Designing an antibody Fv against an enoyl-CoA hydratase-related protein

The target was an enoyl-CoA hydratase-related protein from Kitasatospora herbaricolor, possibly a single domain of it.

Target sequence: MVIKLETVLVEIEGPVATISLDRPEKKNAMNPQMHADMNAALDEIEAAGGVKVVVVTGNGDSFSAGMDLEECFLRPYEDPMLFYRTNLVALRWFQRLKAFPAVTVAKVNGFAFGGGVLVTGICDLAVA

Starting Fv: VH: QVQLVESGGGSVQPGRSLRLSCEASGFTFSDHSVHWVRQPPGKGLEWVSSIINEGGITAYADSVKGRFTISRDNARNSLYLQMNSLRLEDTAFYYCAKPKDPGYYNIVTLDYWGQGTLVTVSS VL: QSVLTQPPSASGTPGQRVTISCSGSSSDILFEYIYWYQQLPGTAPKLLIYRNDERASGVPDRFSGSRSGTSASLAISGLRSEDEADYYCAAREPPRVLDLVFGTGTKVTVL

Predicted complex (target, then binder):
């Protein structure tokens, strides 16, 4: 089963689900839409049932460059509560991934920075 | 040359049923998600239902859940909406619509629309 | 069950700039991309703007989308009589990936 969201791709093949970060032109920088899509991806994986392994990887040359500076810092500079809420949405899927009832694997396919490195530390395993 | 043509609209009394069809051409139908959107005369757009290109995953607006059933026949390039227990508030133009790109993933971007078919529910 | 709220109407004279707002009722929909549709009288809707600010193919550059905080905007610069239409914002309704919400709609009148 394949689910293509705006910023992530989810592939579920039997007991294995793969989440690919899919903003390769932005080095998979995590914008607010990607935080929403990651929460939706975990919802779909839970709803499918029977998943034993969740792999997180990047599409293109990078794993993730971390938080999108323009959308996460520059755009909300007039509203500090928007910055705070954006981080809460990100924290939600980070915590869900950390506590996910399956083996989690970060497949680090390339460059990782900031929040991208954090994702590799959250997963149970990381490979390069 | 992408075409979506709705049919099956008409006038019915409350509590009755109606089945809408949408015939598709000019693209690989089985590769695309397809959607029903309605618009009461003189009012705004309301999403009704969606079905993914494989036909296994469906979604419905709360206002129609349990009464309407979306389905597709990929061999006939056809989308269907079975509307049961019709109510006055179901009176609307019903459009079928689809994304430009193949895949069942991009349901918010409805690039192609049919011309609509009118359903009137009145006593 | 989120609502995308728009002003019911907006108007301008030819050459003016008209701006239409779109705001969400729930915190989760505030992080979704906003899309904009134009509906000319008697026709099916047409997609104008993707992902907050990307114009669809063939859409004049006098149409622009933007996003600021919890709301989105469609701007029509250099207003023309052919721009008289209804305009709708739209977004995915979280948490389900197939659920779609249209805004309440704005009728633009050219005076």
């Amino acid at each position: 089963m394949v689910i293509k969201l705006e910023t992530v791709l989810v592939e579920i093949e039997g007991p294995v689900a793969t989440i690919s970060l899919d903003r390769p032109e932005k080095k998979n920088a995590m914008n607010p839409q990607m935080h929403a899509d990651m929460n939706a991806a975990l919802d779909e994986i839970e709803a499918a049932g029977g998943v034993k392994v969740v792999v997180v990887t990047g599409n293109g040359d990078s794993f993730s460059a971390g938080m999108d500076l323009e959308e996460c810092f520059l755009r909300p500079y007039e509203d500090p509560m928007l910055f705070y809420r954006t981080n809460l949405v990100a924290l939600r899927w980070f915590q869900r991934l950390k506590a996910f009832p399956a083996v989690t694997v970060a497949k680090v396919n390339g460059f990782a920075f900031g929040g991208g490195v954090l994702v590799t530390g959250i997963c149970d395993l990381a490979v390069a | 040359q992408v075409q979506l043509v709705e049919s099956g609209g008409g006038s019915v009394q409350p509590g009755r049923s109606l089945r809408l069809s949408c015939e598709a051409s000019g693209f690989t139908f089985s590769d695309h998600s397809v959607h029903w959107v309605r618009q009461p005369p003189g009012k705004g757009l309301e999403w009704v239902s969606s079905i993914i290109n494989e036909g296994g995953i469906t979604a419905y607006a709360d206002s129609v859940k349990g009464r309407f059933t979306i389905s597709r026949d990929n061999a006939r390039n056809s989308l269907y909406l079975q509307m049961n227990s019709l109510r006055l508030e179901d009176t609307a133009f019903y459009y079928c619509a689809k994304p430009k790109d193949p895949g069942y993933y991009n349901i918010v971007t409805l690039d192609y629309w049919g011309q609509g078919t009118l359903v009137t529910v009145s006593s | 069950q989120s609502v995308l709220t728009q002003p019911p109407s907006a108007s301008g004279t030819p050459g003016q700039r008209v701006t239409i707002s779109c705001s969400g009722s729930s915190s989760d929909i505030l992080f979704e991309y906003i899309y904009w549709y134009q509906q000319l009288p008697g026709t099916a809707p047409k997609l104008l703007i993707y992902r907050n600010d990307e114009r669809a193919s063939g859409v004049p550059d006098r149409f622009s989308g933007s996003r600021s905080g919890t709301s989105a905007s469609l701007a029509i610069s250099g207003l023309r009589s052919e721009d008289e239409a209804d305009y709708y914002c739209a977004a995915r309704e979280p948490p389900r990936v197939l659920d779609l919400v249209f805004g309440t709609g704005t009728k633009v009148t050219v005076l």

The site comprised the N-terminal strand (Met1 to Lys4), loop residues including Leu5, Glu6, Thr7 and Asn31, a helical face from Pro32 to Glu44, and a helical patch around Arg85. Numbering is sequential along each chain; binder residues carry VH or VL, and all others belong to the target. All structures and binding effects here were computed, not measured, and may be mistaken.

Initially, CDR-H3 lay against the strand, while VL reached the loops and helices. Each candidate was compared with the incumbent, the best design so far.

VL F31E + Y35E had a strongly negative predicted effect. No reliable pose emerged. In CDR-L1, VL Phe31 had packed against Pro32, Arg85, Thr86 and Val89, and VL Tyr35 had hydrogen-bonded to Glu6. The glutamates probably sacrificed nonpolar packing and set like charges together.

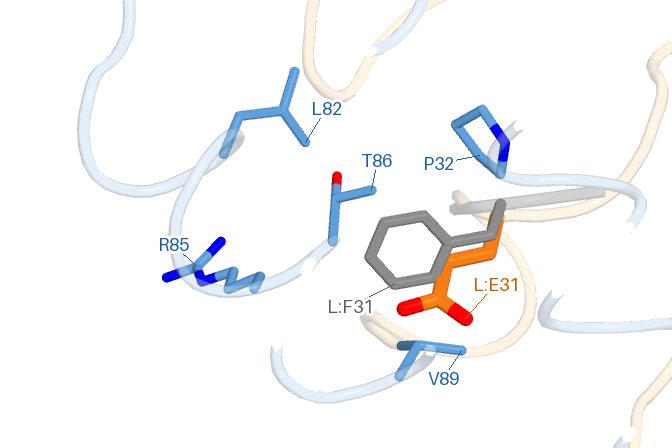
VL F31E, overlaid on the earlier pose near Pro32, Arg85, Thr86 and Val89, with the old side chain gray, the new one orange and target residues blue. In every panel, a dashed line is a polar contact in that particular model; only those that persist from model to model count as bonds in the text.

For VH Y105H + VL R92L, the predicted effect was also very negative. VH Tyr105 in CDR-H3 had rested on Val2 and Ile3, and VL Arg92 in CDR-L3 had formed a salt bridge with Asp37. Leucine cannot pair with an acid, but without a dependable pose neither substitution could be singled out.

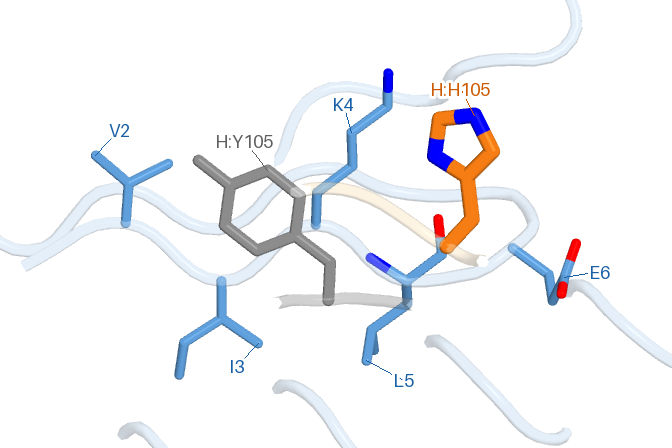
VH Y105H, overlaid on the earlier pose beside target residues Val2 to Glu6.

The predicted effect of VL L30D + E32M was positive, making this candidate the incumbent. VL Leu30 had lacked a steady contact, whereas aspartate formed a salt bridge with Arg85. VL Glu32 had hydrogen-bonded to Gln33 but sat near Asp37; methionine packed on Gln33 and Ala36, presumably relieving the repulsion. Meanwhile VL Phe31 reached Leu82, and Glu6 exchanged its hydrogen bond to VL Tyr35 for a salt bridge to VL Arg92.

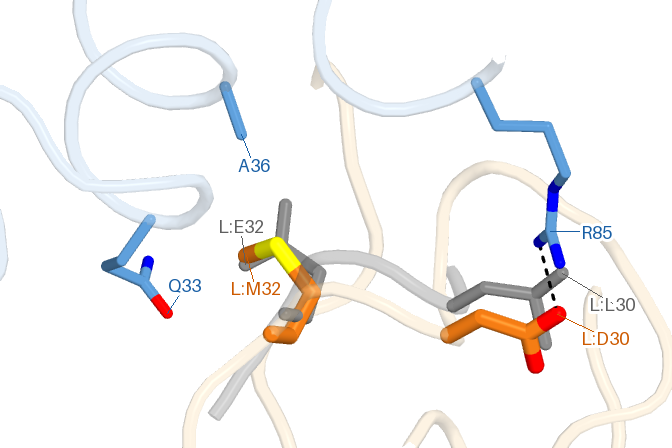
VL L30D + E32M with Gln33, Ala36 and Arg85.

VH V108N + VL V97S gave a negative predicted effect. VH Val108 had only grazed Glu6, and asparagine hydrogen-bonded to it. In CDR-L3, VL Val97 had packed on Ile3, Leu5 and Glu44; serine hydrogen-bonded to Glu44 but left both nonpolar residues. The new bonds apparently did not repay the lost packing.

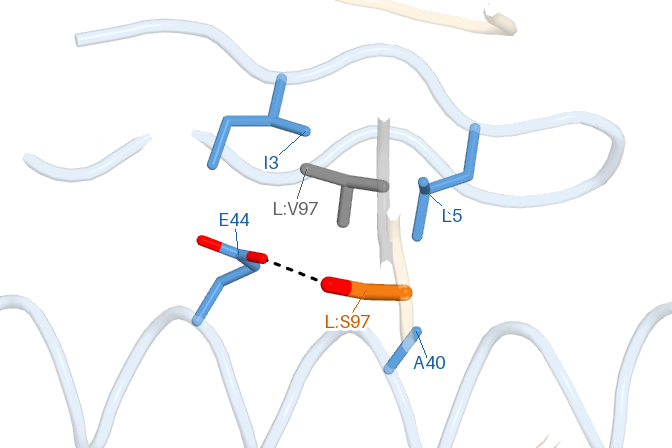
VL V97S with Ile3, Leu5, Ala40 and Glu44.

With VH Y104E + VL Y33L came a large negative predicted effect. The model found no trustworthy pose. VH Tyr104 had only brushed the strand, while VL Tyr33 in CDR-L1 had packed on Glu6, Thr7 and Gln33 and hydrogen-bonded to Asn31, with a backbone hydrogen bond to Gln33. Leucine, lacking both ring and hydroxyl, was the likelier cause.

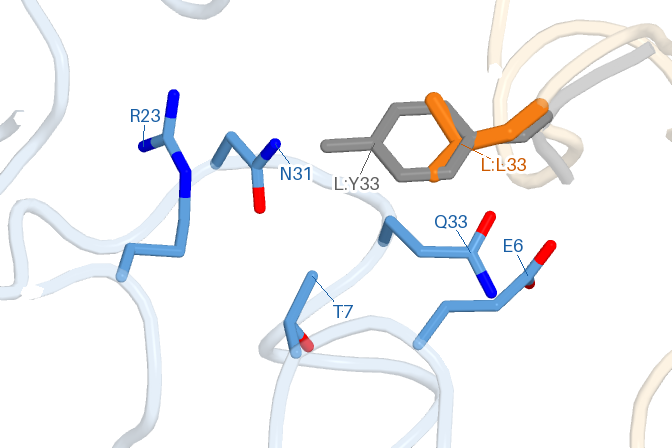
VL Y33L with Glu6, Thr7, Asn31 and Gln33.

VL Y33K + R92F was strongly negative in its predicted effect. Lysine offered a flexible chain in place of the ring at Glu6 and Thr7, and phenylalanine could not reproduce the salt bridges to Glu6 and Asp37. Either might explain the uncertain pose.

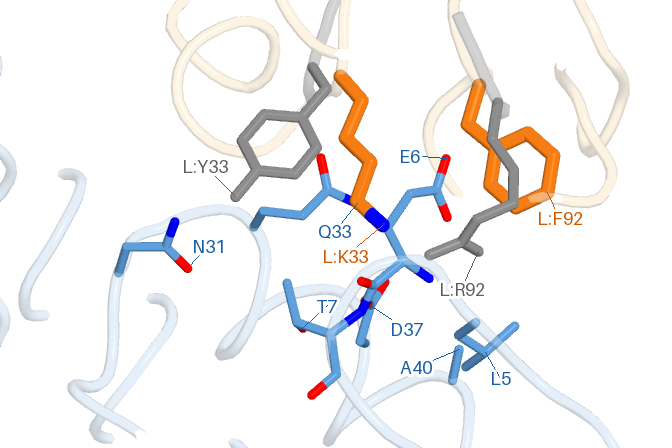
VL Y33K + R92F, overlaid on the earlier pose near Glu6, Thr7, Asn31, Gln33 and Asp37.

For VL S27I + Y33W, the prediction was a sharply negative effect. Again the pose was unresolved. VL Ser27 had made only slight contact with Arg85, so suspicion fell on tryptophan, which is aromatic but bulkier than tyrosine and has no hydroxyl to offer Asn31.

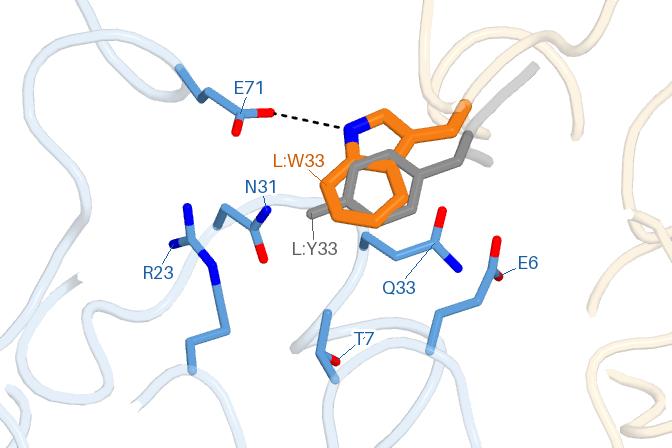
VL Y33W with Glu6, Thr7, Asn31 and Gln33.

VH I57S + VL Y33T produced a heavily negative predicted effect. In CDR-H2, serine gave up the packing of VH Ile57 on Met1 and Ile3 and merely skimmed Glu44. VL Thr33 kept contact with Glu6 and hydrogen-bonded to Gln33 but, being short, missed Thr7 and Asn31. Neighboring contacts shifted too, and VL Asp30 lost its salt bridge with Arg85.

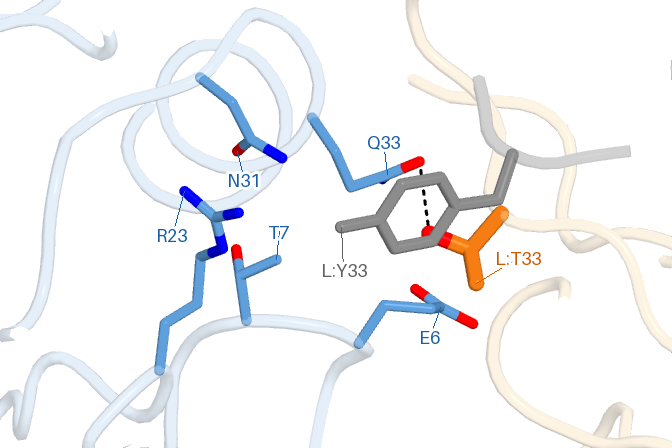
VL Y33T with Glu6, Thr7, Asn31 and Gln33.

The predicted effect of VH Y105K + VL V97S was negative. VH Tyr105 had by now been packing on Lys4 and Leu5, whereas lysine scarcely met Lys4. VL Ser97 again traded Ile3 and Leu5 for a hydrogen bond to Glu44, and VL Phe31 lost Arg85. Reduced packing was a plausible explanation.

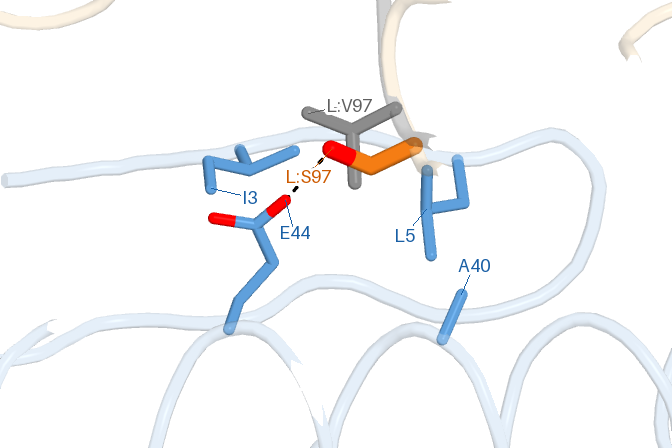
VL V97S with Ile3, Leu5, Ala40 and Glu44.

VL F31R + Y33I carried a large negative predicted effect. No credible pose was obtained. Arginine put a positive charge where VL Phe31 had packed against Arg85 and its largely nonpolar neighbors, while isoleucine could not supply the hydrogen bond from VL Tyr33 to Asn31.

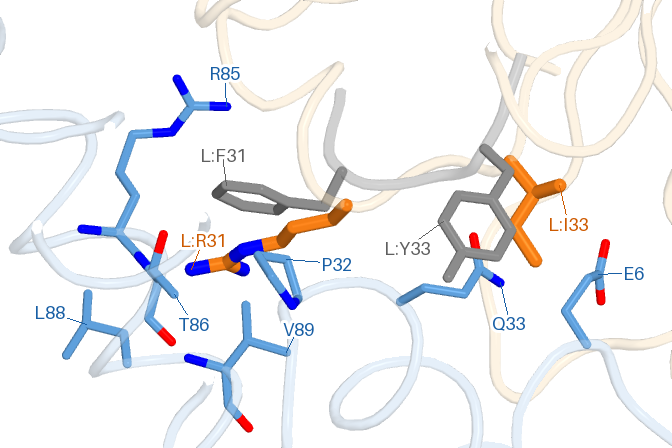
VL F31R + Y33I, overlaid on the earlier pose near Glu6, Pro32, Gln33, Arg85 and Thr86.

For VH I52L + Y104K, the predicted effect was positive, and the candidate became the incumbent. In CDR-H2, VH Ile52 had made no lasting contact, but leucine packed on Met1. VH Lys104 dropped the tyrosine's marginal contacts with Val2, Ile3 and Lys4. The differently branched leucine may have suited Met1 better, though the substitutions were not tested separately.

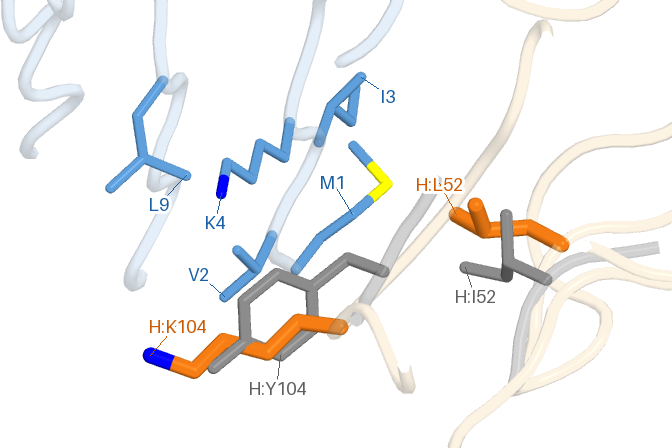
VH I52L + Y104K with target residues Met1 to Lys4.

VL Y35R + A56P had a positive predicted effect and took over as the incumbent. VL Tyr35 had been just touching Glu6; arginine packed against it and formed a salt bridge. VL position 56, in CDR-L2, had no steady contact before or after, which suggested, without proving, that charge pairing drove the gain. VH Ile107 gained packing on Lys4 and VL Arg92 on Glu6, while VL Phe31 lost Val89 and VL Ser27 lost a backbone hydrogen bond to Arg85.

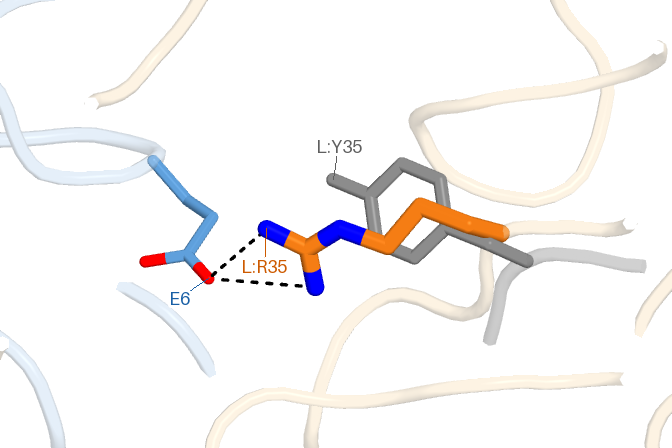
VL Y35R with Glu6.

A negative effect was predicted for VH Y105H + N106H. VH position 105 touched Lys4 only lightly either way. VH His106 retained the asparagine's packing on Leu5 and Glu6 and added a hydrogen bond to Glu6, and VL Ser27 regained its bond to Arg85. However, VL Arg35 and VL Arg92 stopped packing on Glu6, perhaps crowded by the ring.

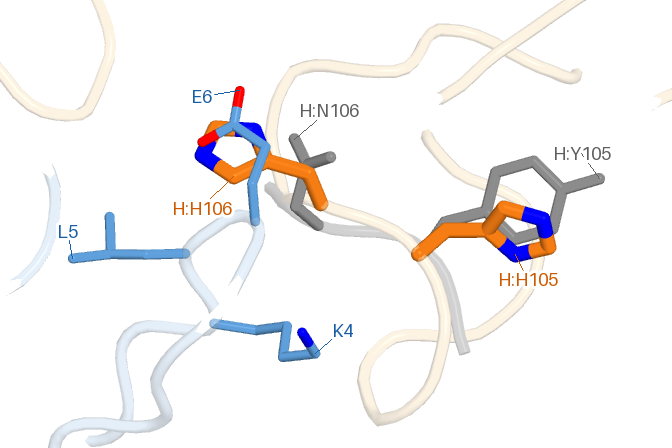
VH Y105H + N106H with Lys4, Leu5 and Glu6.

VH P102G + VL V97S came out negative in predicted effect. Glycine, like proline, only grazed Lys4, though it may have loosened CDR-H3. VL Ser97 once more bonded to Glu44 and abandoned Ile3 and Leu5, a loss apparently not offset by VH Leu52 reaching Ile3.

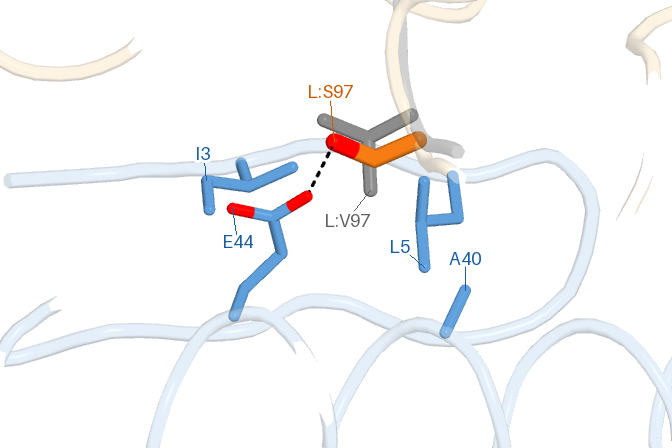
VL V97S with Ile3, Leu5, Ala40 and Glu44.

The predicted effect of VL Y33L + R92Y was strongly negative. The candidate could not be placed reliably. Leucine removed the hydroxyl available to Asn31, and tyrosine removed the charge that had paired with Glu6 and Asp37.

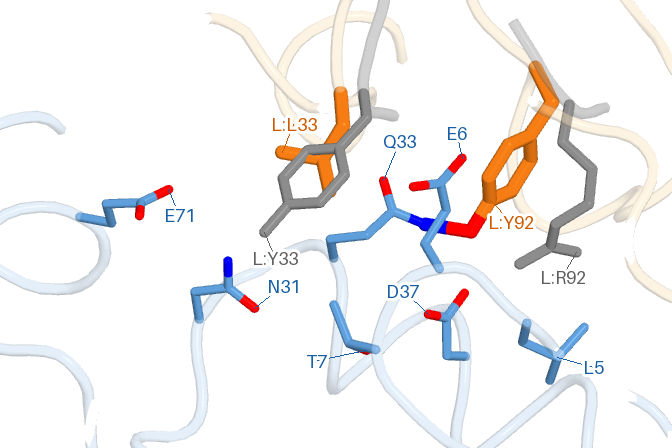
VL Y33L + R92Y with Glu6, Thr7, Asn31, Gln33 and Asp37.

The best design overall carried VH I52L + Y104K and VL L30D + E32M + Y35R + A56P. It had a confidently modelled interface and was predicted to bind far better than the start.

Final Fv: VH: QVQLVESGGGSVQPGRSLRLSCEASGFTFSDHSVHWVRQPPGKGLEWVSSILNEGGITAYADSVKGRFTISRDNARNSLYLQMNSLRLEDTAFYYCAKPKDPGKYNIVTLDYWGQGTLVTVSS VL: QSVLTQPPSASGTPGQRVTISCSGSSSDIDFMYIRWYQQLPGTAPKLLIYRNDERPSGVPDRFSGSRSGTSASLAISGLRSEDEADYYCAAREPPRVLDLVFGTGTKVTVL

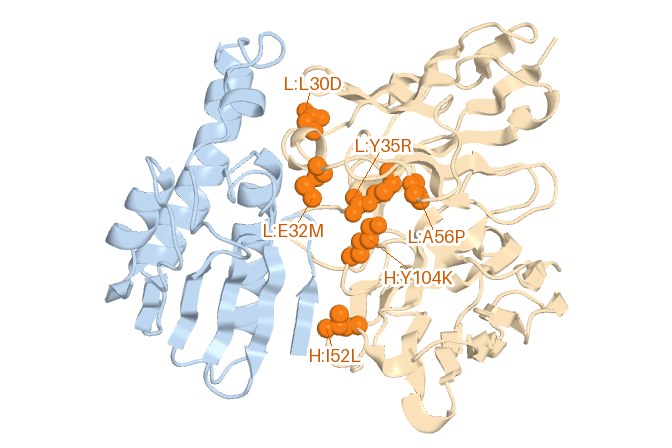
The whole final complex, with the target pale blue, the binder pale orange and side chains that differ from the start as orange spheres.

Although substitutions always came in pairs, the predictions favored a consistent pattern. Charges were best matched: VL Arg35 at Glu6, VL Arg92 at Glu6 and Asp37, and VL Asp30 at Arg85, with neutral VL Met32 replacing an acid near Asp37. Tyrosine at VL 33 served Glu6, Thr7, Asn31 and Gln33, and phenylalanine at VL 31 covered Pro32, Leu82, Arg85 and Thr86. Nonpolar side chains suited the N-terminal residues, with VH Leu52 and VH Ile57 on Met1 and VL Val97 on Ile3 and Leu5, while VH Asn106 and VH Ile107 lined Lys4 to Glu6. The predictions disfavored replacing VL Tyr33 or VL Arg92, charging VL position 31, placing acids near Glu6 or Asp37, and trading nonpolar packing for an extra hydrogen bond.